The binder covered a mostly helical face of a bacterial sigma factor, the kind of protein that directs RNA polymerase to promoters. Most of this face is built from helices, with a short loop between two of them. It mixes greasy patches with many charged side chains, acidic ones towards the middle and basic ones towards one edge. The binder was an antibody Fv, with a heavy chain variable domain (HC) and a light chain variable domain (LC). All structures and outcomes described here were computed from interface scores; none was measured in an experiment.

Target, a sigma factor (possibly one domain of it): MPTLETNRAIDAVWRIESARLIAGLTRMVHDVGLAEELAQDALVAALEQWPASGVPRNPGAWLMTVAKRRVIDLLRRKERLDQKV
Starting Fv, HC then LC: VH: EVQLQESGTELVKPGASVKISCKASGYTNTVYRIHWVKQRPEQGLEWIGYISPYFGKIKYNEKFKVKATLTADQSSSTAYMQLNSLTSEDSAVYFCKRTGSALYPEDYWGQGTTLTVSS VL: DIELTQSPSSLSASLGGKVTITCKASQDVRYSLGWYQHKPGKGPRLLIHYASFLQPGIPSRFRGSGSGRDYSFSISNLEGGDIATYYCLQRSRGYTFGGGTKLEIK

This is the structural model for those sequences.
């Protein structure tokens, strides 16, 4: 079953990578709660995409890239809102 | 459409236990945390804890760590909260909720479960 | 654990008016603060997240601002449908609600 195999792969990746991912995100946003939510967003993206695309060669880097885009989007939204004020 | 359906609970006696359910539908993954919130008119809203059904990860507010036990059944998309050793202070409305993403937190709430603890 | 001190505990205001509610955290929450509206018999509704970001479908007369430990929420052009209790919530370290502000409109 492709989805079952992919979910097992995602579980294994999360066990290995989650602490490093969250620590890296915490250094970026200075907020462990937000870092955990960003890591969750990256995991949801993997669950949605990897069944079709396959598990990337460097899953940890993939997760970090997705989470970093969310940080950039957050900062851009904040900057736009501040300029309107 | 995401929906959260809670079980109904009514009048119970002090010292008993109760188990409240929260059945989720309208989405395909179970990574999103299910939070539990206590509402009393005089005390407002209190966060009890969350469970991530996908990982079985649980975090409690220290105030509720002994009172509440959170569980989940991923196959039925149902989260549970058991409240132990009930007293009148446990009389409240209990909500389950699911959060969305960090950037676009959609916020889904159950209808609430009213618990009355009386002799 | 982070405490939130929400002020005032109650407000009374006129239709078409403006109100402001404040929320002070015991430590820096770095914009990880939201504002909820709660009406009796319904689940709470998230209005604002990340201190100032309006949820989809929430009118711009609702506004949040602040940073660090000090956050504000305002409602302009008050309508009867705004009668509710309002809560701040931090999610920077655990989850903590403010004590709530009951809004009445006369």
């Amino acid at each position: 079953m492709p989805t079952l195999e992919t979910n097992r792969a995602i579980d294994a990746v999360w066990r290995i990578e989650s602490a490093r991912l969250i620590a890296g995100l915490t250094r970026m946003v200075h907020d462990v709660g937000l870092a955990e939510e960003l890591a969750q967003d990256a995991l949801v993206a993997a669950l949605e995409q990897w069944p079709a695309s396959g598990v990337p060669r460097n899953p940890g880097a993939w997760l970090m890239t997705v989470a970093k885009r969310r940080v950039i989007d957050l900062l851009r939204r904040k900057e736009r809102l501040d300029q309107k004020v | 459409e995401v929906q959260l359906q809670e079980s109904g609970t009514e009048l119970v006696k002090p010292g008993a236990s109760v188990k409240i359910s929260c059945k989720a539908s309208g989405y395909t993954n179970t990574v999103y945390r299910i939070h539990w919130v206590k509402q009393r008119p005089e005390q407002g809203l209190e966060w009890i804890g969350y469970i991530s059904p996908y990982f079985g990860k649980i975090k409690y507010n220290e105030k509720f760590k002994v009172k509440a036990t959170l569980t989940a059944d991923q196959s039925s998309s149902t989260a549970y909260m058991q409240l132990n050793s009930l007293t009148s202070e446990d009389s409240a409305v209990y909500f389950c909720k699911r959060t969305g993403s960090a950037l676009y937190p959609e916020d889904y709430w159950g209808q609430g479960t009213t618990l009355t603890v009386s002799s | 654990d982070i405490e939130l001190t929400q002020s005032p505990s109650s407000l009374s205001a006129s239709l078409g008016g403006k109100v402001t509610i404040t929320c002070k955290a015991s430590q820096d929450v770095r914009y990880s603060l939201g504002w909820y509206q709660h009406k009796p018999g319904k689940g709470p509704r998230l209005l604002i997240h990340y201190a100032s970001f309006l949820q989809p479908g929430i009118p711009s007369r609702f506004r949040g601002s602040g940073s660090g430990r000090d956050y504000s929420f305002s409602i302009s052009n008050l309508e009867g449908g705004d009668i509710a209790t309002y809560y701040c919530l931090q999610r920077s370290r655990g989850y903590t609600f403010g004590g709530g502000t009951k809004l009445e409109i006369k």

Residues are numbered sequentially along each chain, so the numbers do not follow an antibody numbering scheme. In the starting model, HC CDR1 and CDR2 lay over the target's Asp11, Trp14, Leu43, Val44 and Leu47, with HC Arg33 in a salt bridge to target Glu36. HC CDR3 reached target Glu37, Leu38, Asp41 and Leu74. The LC covered the loop at target His30 and Asp31, and its CDR2 lay along Leu74, Arg77, Lys78 and Leu81. LC Arg91 formed a salt bridge with target Glu37. Each trial below was compared with the incumbent, the best design up to that point.

Trial 1 made one edit, HC p.Tyr54Arg, in CDR2. The old tyrosine hydrogen-bonded to target Asp11 and lay against Asp11 and Leu47. Were the binder to take on this edit, the predicted result would be an improvement in binding, so it was carried forward. The new arginine formed a salt bridge with Asp11 and kept its contact with Leu47, while neighbouring HC Phe55 also came to touch Asp11. The likely reason is charge: a positive side chain suits an acidic partner better than a neutral phenol does.

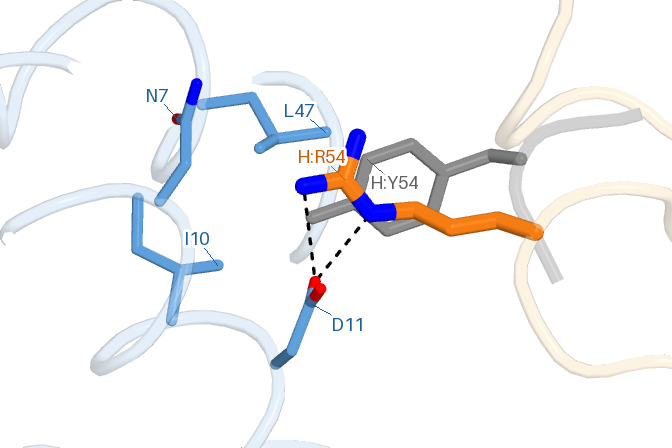
HC p.Tyr54Arg beside target Asn7, Ile10, Asp11 and Leu47, with the old side chain in gray, the new one in orange and the target's residues in blue. In every panel, a dashed line is a polar contact in that particular model; only those that persist from model to model count as bonds in the text.

Trial 2 returned to the same place with HC p.Arg54Thr. The arginine being replaced held the salt bridge to target Asp11 and rested on Leu47. Per the model, binding after this edit moved downward relative to the incumbent, and the arginine stayed. Threonine kept only a marginal contact with Asp11 and none with Leu47. It is short and uncharged, which probably explains the loss.

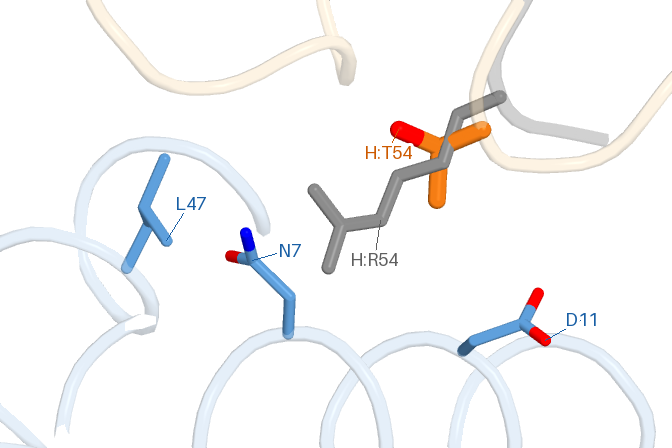
HC p.Arg54Thr beside target Asn7, Asp11 and Leu47.

Trial 3 combined four edits: HC p.Tyr32Ile and HC p.Arg33His in CDR1, HC p.Arg54Lys in CDR2, and LC p.Arg30Trp in LC CDR1. In the incumbent, HC Tyr32 touched target Gln40 and Val44, HC Arg33 formed its salt bridge with Glu36, and HC Arg54 paired with Asp11 and touched Leu47. LC Arg30 lay on His30 and hydrogen-bonded to its backbone. What was modelled here was the whole set, and it appeared to impair binding to the target severely, so none of it was kept. The isoleucine had only a slight contact with Gln40, the histidine replaced the salt bridge with a hydrogen bond to Glu36, and the tryptophan touched His30 without the hydrogen bond. HC Lys54 did keep the salt bridge to Asp11, though not the contact with Leu47. The binder also shifted on the target, and HC Val31 lost Val44 and Leu47. Weaker charge pairing at Glu36 may have contributed, but the trial cannot divide the blame among the four.

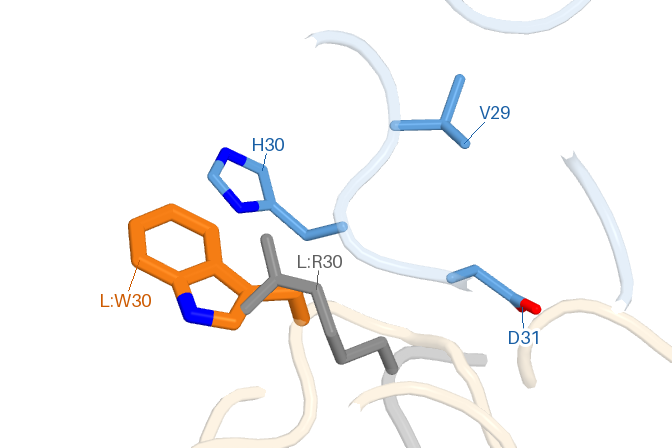
LC p.Arg30Trp, one of the four edits, beside target Val29, His30 and Asp31.

Trial 4 took LC position 30 alone, with LC p.Arg30Ser. The arginine touched target His30 and hydrogen-bonded to its backbone. In terms of predicted binding, the edit was neither a gain nor a loss relative to the incumbent, which stayed as it was. The serine made only faint contact with His30 and Asp31. Losing the arginine's contacts at so little cost suggests that they contributed little to the predicted affinity.

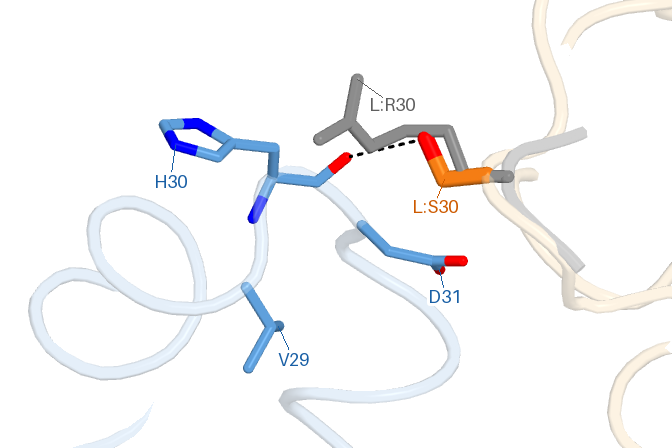
LC p.Arg30Ser beside target Val29, His30 and Asp31.

Trial 5 made the edit HC p.Arg54Ser, again removing the side chain that paired with target Asp11 and touched Leu47. The thing to know about this edit is that it was predicted to weaken the interaction with the target, and it was dropped. The serine had no lasting contact with the target, and HC Lys57 nearby lost a salt bridge to Glu36. As with threonine, a small neutral side chain could not replace the arginine's charge and reach.

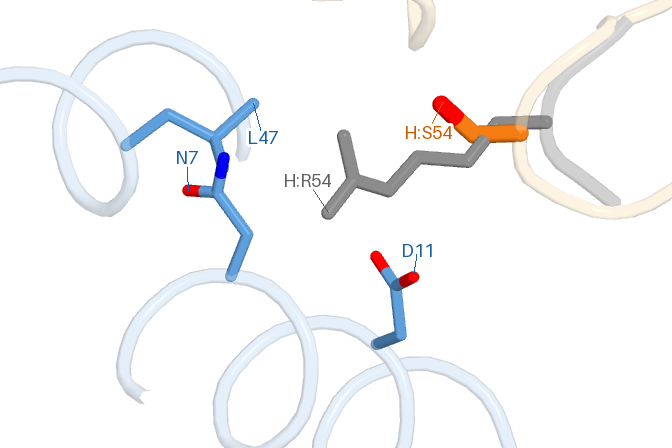
HC p.Arg54Ser beside target Asn7, Asp11 and Leu47.

Trial 6 brought four edits together: HC p.Phe55Trp in CDR2, HC p.Ala102Val in CDR3, LC p.Ala51Ile in CDR2 and LC p.Ser92Asn in CDR3. HC Phe55 had touched target Asp11, Trp14 and Leu43. HC Ala102 had touched Glu37 and Leu38, with a backbone hydrogen bond to Asp41. LC Ala51 had no stable contact, and LC Ser92 had hydrogen-bonded to Asp31. Were the binder to take on all four, the predicted result would be an improvement in binding, and the set became part of the incumbent. HC Trp55 kept the same three neighbours, and HC Val102 reached Leu38, Arg70 and Leu74 while holding its backbone bond to Asp41. LC Asn92 touched Asp31 and hydrogen-bonded to the backbone of His30, whereas LC Ile51 made only a slight contact with Lys78. Elsewhere, HC Tyr50 gained a hydrogen bond to Glu36 and HC Arg54 gained one to Asn7. Larger nonpolar surface at HC 55 and 102 is a plausible source of the gain, but no single edit can be given the credit.

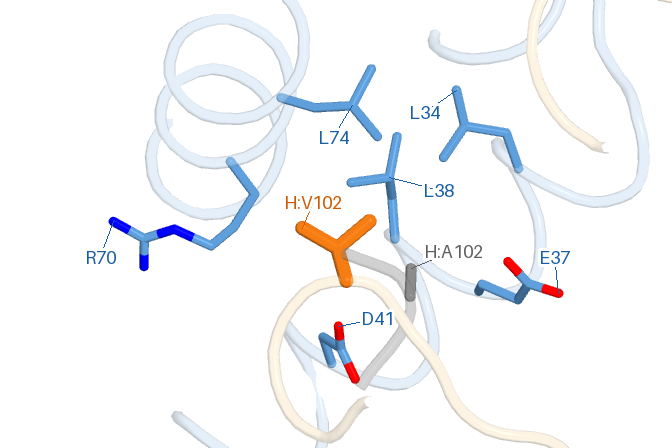
HC p.Ala102Val, one of the four edits, beside target Leu34, Glu37, Leu38, Asp41, Arg70 and Leu74.

Trial 7 made the edit LC p.Arg91Lys in CDR3. The arginine formed a salt bridge with target Glu37, and its backbone bonded to the backbone of Gly33. Per the model, binding after this edit moved neither up nor down relative to the incumbent, and the arginine was retained. The lysine kept both contacts, which fits the result: either basic side chain can pair with the glutamate.

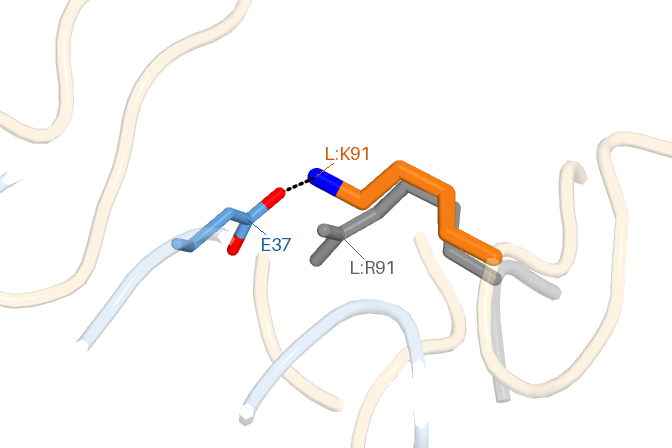
LC p.Arg91Lys beside target Glu37.

Trial 8 combined HC p.Ser101Arg in CDR3 with three LC edits: p.Ser32Asp in CDR1, p.Phe53Ile in CDR2 and p.Asn92Arg in CDR3. HC Ser101 had hydrogen-bonded to target Asp41. LC Ser32 had bonded to Asp31 and to the backbone of Leu34, LC Phe53 had covered Leu74, Arg77, Lys78 and Leu81, and LC Asn92 had held the loop at His30 and Asp31. What was modelled here was the full set, and it appeared to impair binding to the target severely; the incumbent stood. The binder shifted, LC Asp32 lost all lasting contact, and the other three new residues kept only slight ones. Placing an aspartate close to target Asp31 would be expected to repel, though the other edits could have done as much harm.

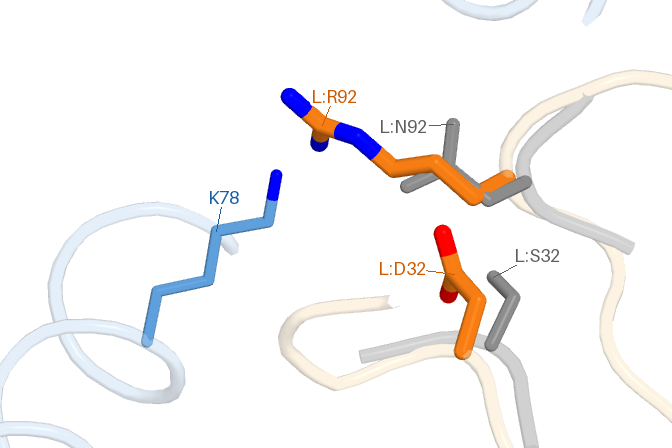
LC p.Asn92Arg and LC p.Ser32Asp near target Lys78, with the old binder laid onto the new pose.

Trial 9 made the edit LC p.Val29His in CDR1, where the valine had only a slight contact with target Asp31. In terms of predicted binding, the edit was a step backward from the incumbent, and it was not kept. The histidine touched Asp31 just as lightly. The recorded losses were at a distance, where HC Arg33 and HC Tyr50 gave up contacts with Glu36. The contacts at the edited position do not explain the result.

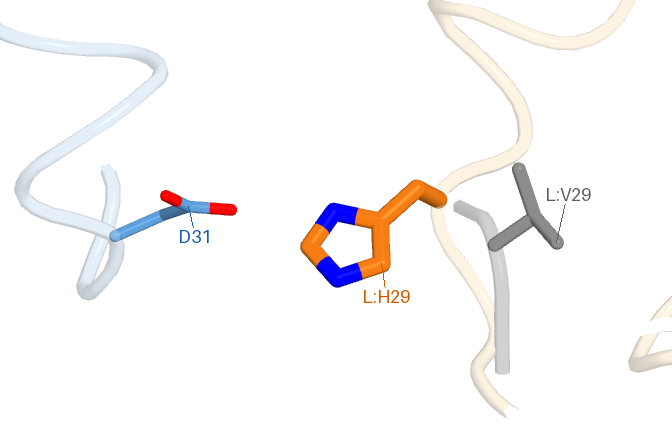
LC p.Val29His beside target Asp31, with the old binder laid onto the new pose.

Trial 10 combined HC p.Lys59Ile in CDR2, HC p.Leu103Lys in CDR3, LC p.Phe53Trp in CDR2 and LC p.Asn92Leu in CDR3. HC Lys59 had formed a salt bridge with target Glu36, and HC Leu103 had touched Asp41 and Arg70, with a backbone bond to Asp41. LC Phe53 had covered Leu74, Arg77, Lys78 and Leu81, and LC Asn92 had bonded to the backbone of His30. The thing to know about this set is that it was predicted to weaken the interaction with the target, so it went no further. HC Ile59 made no lasting contact, HC Lys103 sat close to the like-charged Arg70, LC Trp53 lost Lys78 and Leu81, and LC Leu92 lost the bond to His30. Poorer charge matching is a reasonable suspect, but the effects cannot be separated.

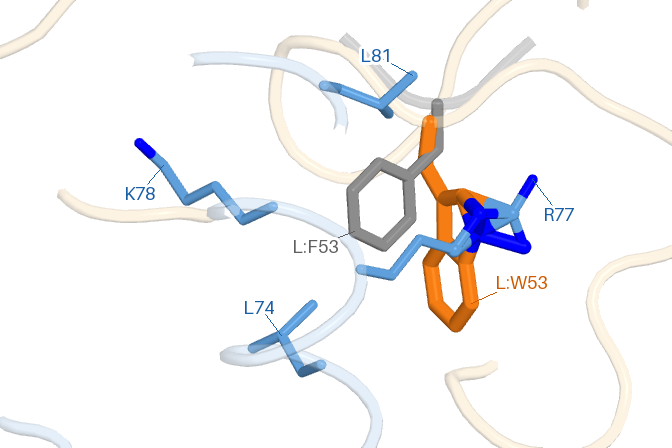
LC p.Phe53Trp, one of the four edits, beside target Leu74, Arg77, Lys78 and Leu81.

Trial 11 made the edit HC p.Ser101Thr in CDR3, where the serine hydrogen-bonded to target Asp41. Were the binder to take it on, the predicted result would be no real change in binding, and the serine stayed. The threonine kept the hydrogen bond and added contact with Glu37 and Asp41, while HC Tyr50 lost its contacts with Glu36. Both side chains carry a hydroxyl, which fits the near-equal outcome.

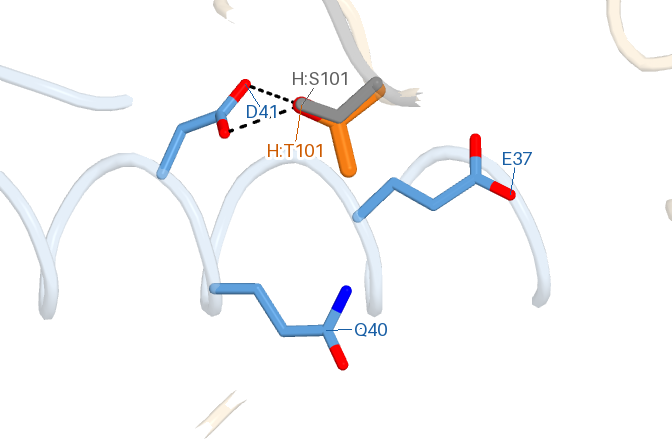
HC p.Ser101Thr beside target Glu37, Gln40 and Asp41.

Trial 12 made the edit HC p.Ser52Leu in CDR2, where the serine had no stable contact with the target. Per the model, binding after this edit moved upward relative to the incumbent, and the leucine was carried forward. It lay against target Trp14, which HC Lys57 now touched as well, and HC Trp55 gained a hydrogen bond to Asp11. HC Arg33 exchanged its salt bridge with Glu36 for a hydrogen bond to that residue's backbone. The likely gain came from placing a nonpolar side chain against a large aromatic one.

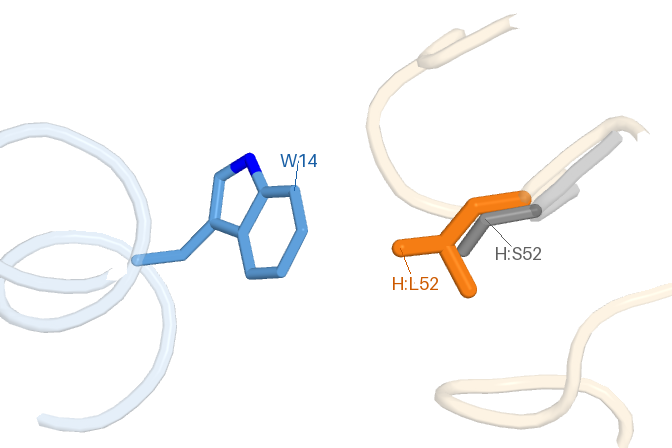
HC p.Ser52Leu beside target Trp14.

Trial 13 made the edit HC p.Val102Trp in CDR3. The valine touched target Leu74, and its backbone bonded to Asp41. What was modelled here appeared to leave binding to the target essentially unaffected, so the valine remained. The tryptophan reached Asp73, Leu74 and Arg77 and hydrogen-bonded to Asp73, but the backbone bond to Asp41 was gone, and LC Phe53 lost its contact with Leu74. New contacts and lost ones may have roughly cancelled.

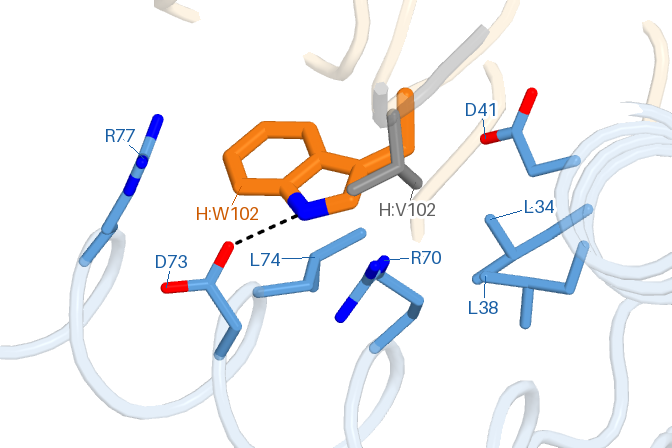
HC p.Val102Trp among target residues including Leu38, Asp41, Asp73, Leu74 and Arg77.

Trial 14 made the edit LC p.Ser32Asn in CDR1. The serine hydrogen-bonded to target Asp31 through both side chain and backbone, and its side chain also bonded to the backbone of Leu34. In terms of predicted binding, the edit was a large step backward from the incumbent, and the serine stayed. The asparagine still touched and hydrogen-bonded to Asp31, but the backbone bond and the link to Leu34 were lost. In HC CDR3, Ser101 and Leu103 also lost their bonds to Asp41. The bulkier side chain probably fitted less well in this spot.

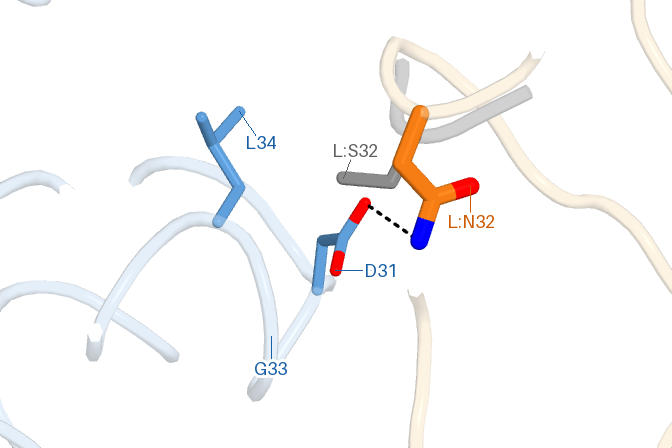
LC p.Ser32Asn beside target Asp31, Gly33 and Leu34.

Trial 15 made the edit LC p.Ser52Ile in CDR2, where the serine only grazed target Leu81. The thing to know about this edit is that it was predicted to leave the interaction with the target much as it was, and the incumbent did not change. The isoleucine touched Lys78 and Leu81, but LC Tyr31 lost its contacts with Leu74 and Lys78. That exchange may account for the lack of a gain.

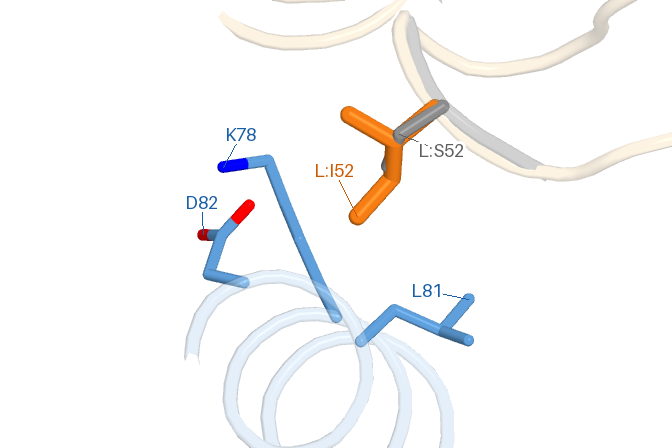
LC p.Ser52Ile beside target Lys78, Leu81 and Asp82.

Trial 16 combined HC p.Trp55Phe and HC p.Lys57Tyr in CDR2 with LC p.Arg91Lys and LC p.Tyr95His in CDR3. HC Trp55 had touched target Ile10, Trp14 and Leu43 and bonded to Asp11, and HC Lys57 had touched Trp14. LC Arg91 had its salt bridge with Glu37, and LC Tyr95 had only slight contacts. Were the binder to take on this set, the predicted result would be no real change in binding, and it was not adopted. HC Phe55 kept Trp14 and Leu43 but lost the hydrogen bond, HC Tyr57 made weak contacts, LC Lys91 kept the salt bridge, and LC His95 had no lasting contact. Keeping an aromatic ring at HC 55 and a positive charge at LC 91 may have limited the cost.

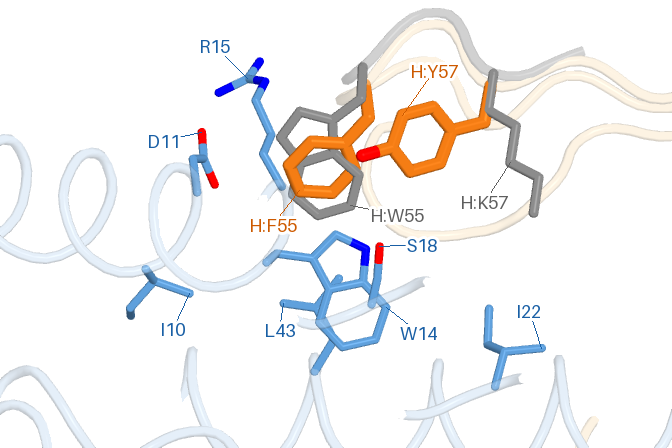
HC p.Trp55Phe and HC p.Lys57Tyr among target residues including Asp11, Trp14, Arg15 and Leu43.

Trial 17 made the edit LC p.Ser52Leu, at the serine that grazed target Leu81. Per the model, binding after this edit moved neither up nor down relative to the incumbent, and the serine was kept. The leucine touched Lys78 and Leu81, as isoleucine had. Extra nonpolar contact at this edge seemed to add little.

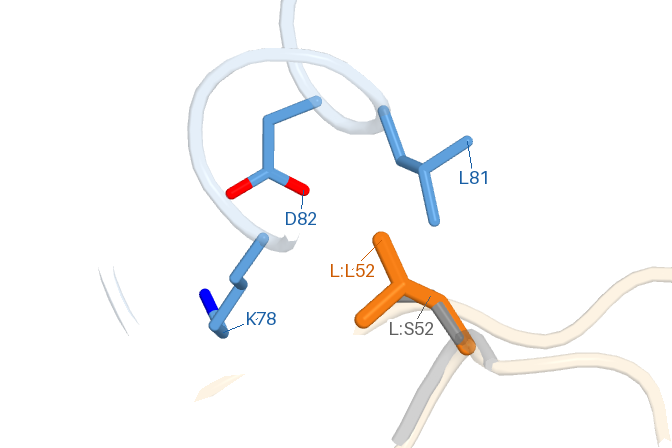
LC p.Ser52Leu beside target Lys78, Leu81 and Asp82.

The overall best was therefore the design from Trial 12, predicted to bind far better than the start. It carried HC p.Ser52Leu, p.Tyr54Arg, p.Phe55Trp and p.Ala102Val, with LC p.Ala51Ile and p.Ser92Asn.

Final Fv, HC then LC: VH: EVQLQESGTELVKPGASVKISCKASGYTNTVYRIHWVKQRPEQGLEWIGYILPRWGKIKYNEKFKVKATLTADQSSSTAYMQLNSLTSEDSAVYFCKRTGSVLYPEDYWGQGTTLTVSS VL: DIELTQSPSSLSASLGGKVTITCKASQDVRYSLGWYQHKPGKGPRLLIHYISFLQPGIPSRFRGSGSGRDYSFSISNLEGGDIATYYCLQRNRGYTFGGGTKLEIK

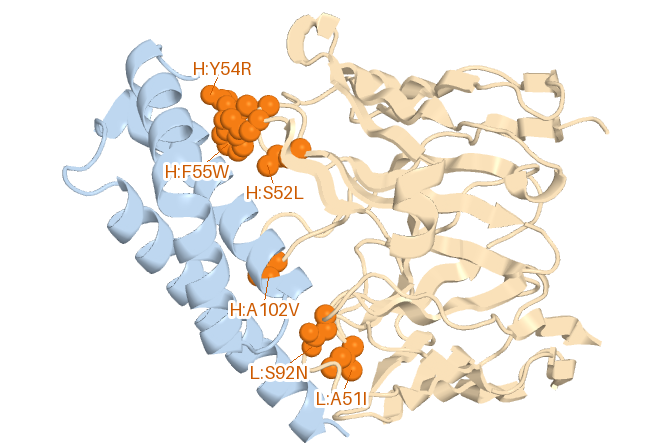
The whole final complex, with the target in pale blue, the binder in pale orange and the side chains that differ from the start as orange spheres.

Overall, the predictions favored a binder that matched this surface's charges and covered its greasy patches. The clearest need was at HC 54, where arginine served target Asp11 better than tyrosine, threonine or serine; lysine was tried only within a losing set. At HC 52, nonpolar leucine against Trp14 was favored over serine. An aromatic residue at HC 55 suited the same patch, though tryptophan and phenylalanine were never compared alone. HC 102 accepted valine or tryptophan about equally, and HC 101 accepted serine or threonine.

On the light chain, Ser32 was the position to protect, since asparagine alone was predicted to cost a great deal. LC 91 needed a positive charge for Glu37, and arginine or lysine would do. LC Phe53 covered a broad patch, and its replacements appeared only in losing sets, so keeping it is the cautious choice. The same caution applies to LC Asn92, which arrived in a winning set and was replaced only in losing ones. LC 30 and LC 52 looked tolerant and offered little to gain. The predictions advise against small neutral side chains opposite Asp11, histidine at LC 29 and, less certainly, negative charge near Asp31 or positive charge near Arg70.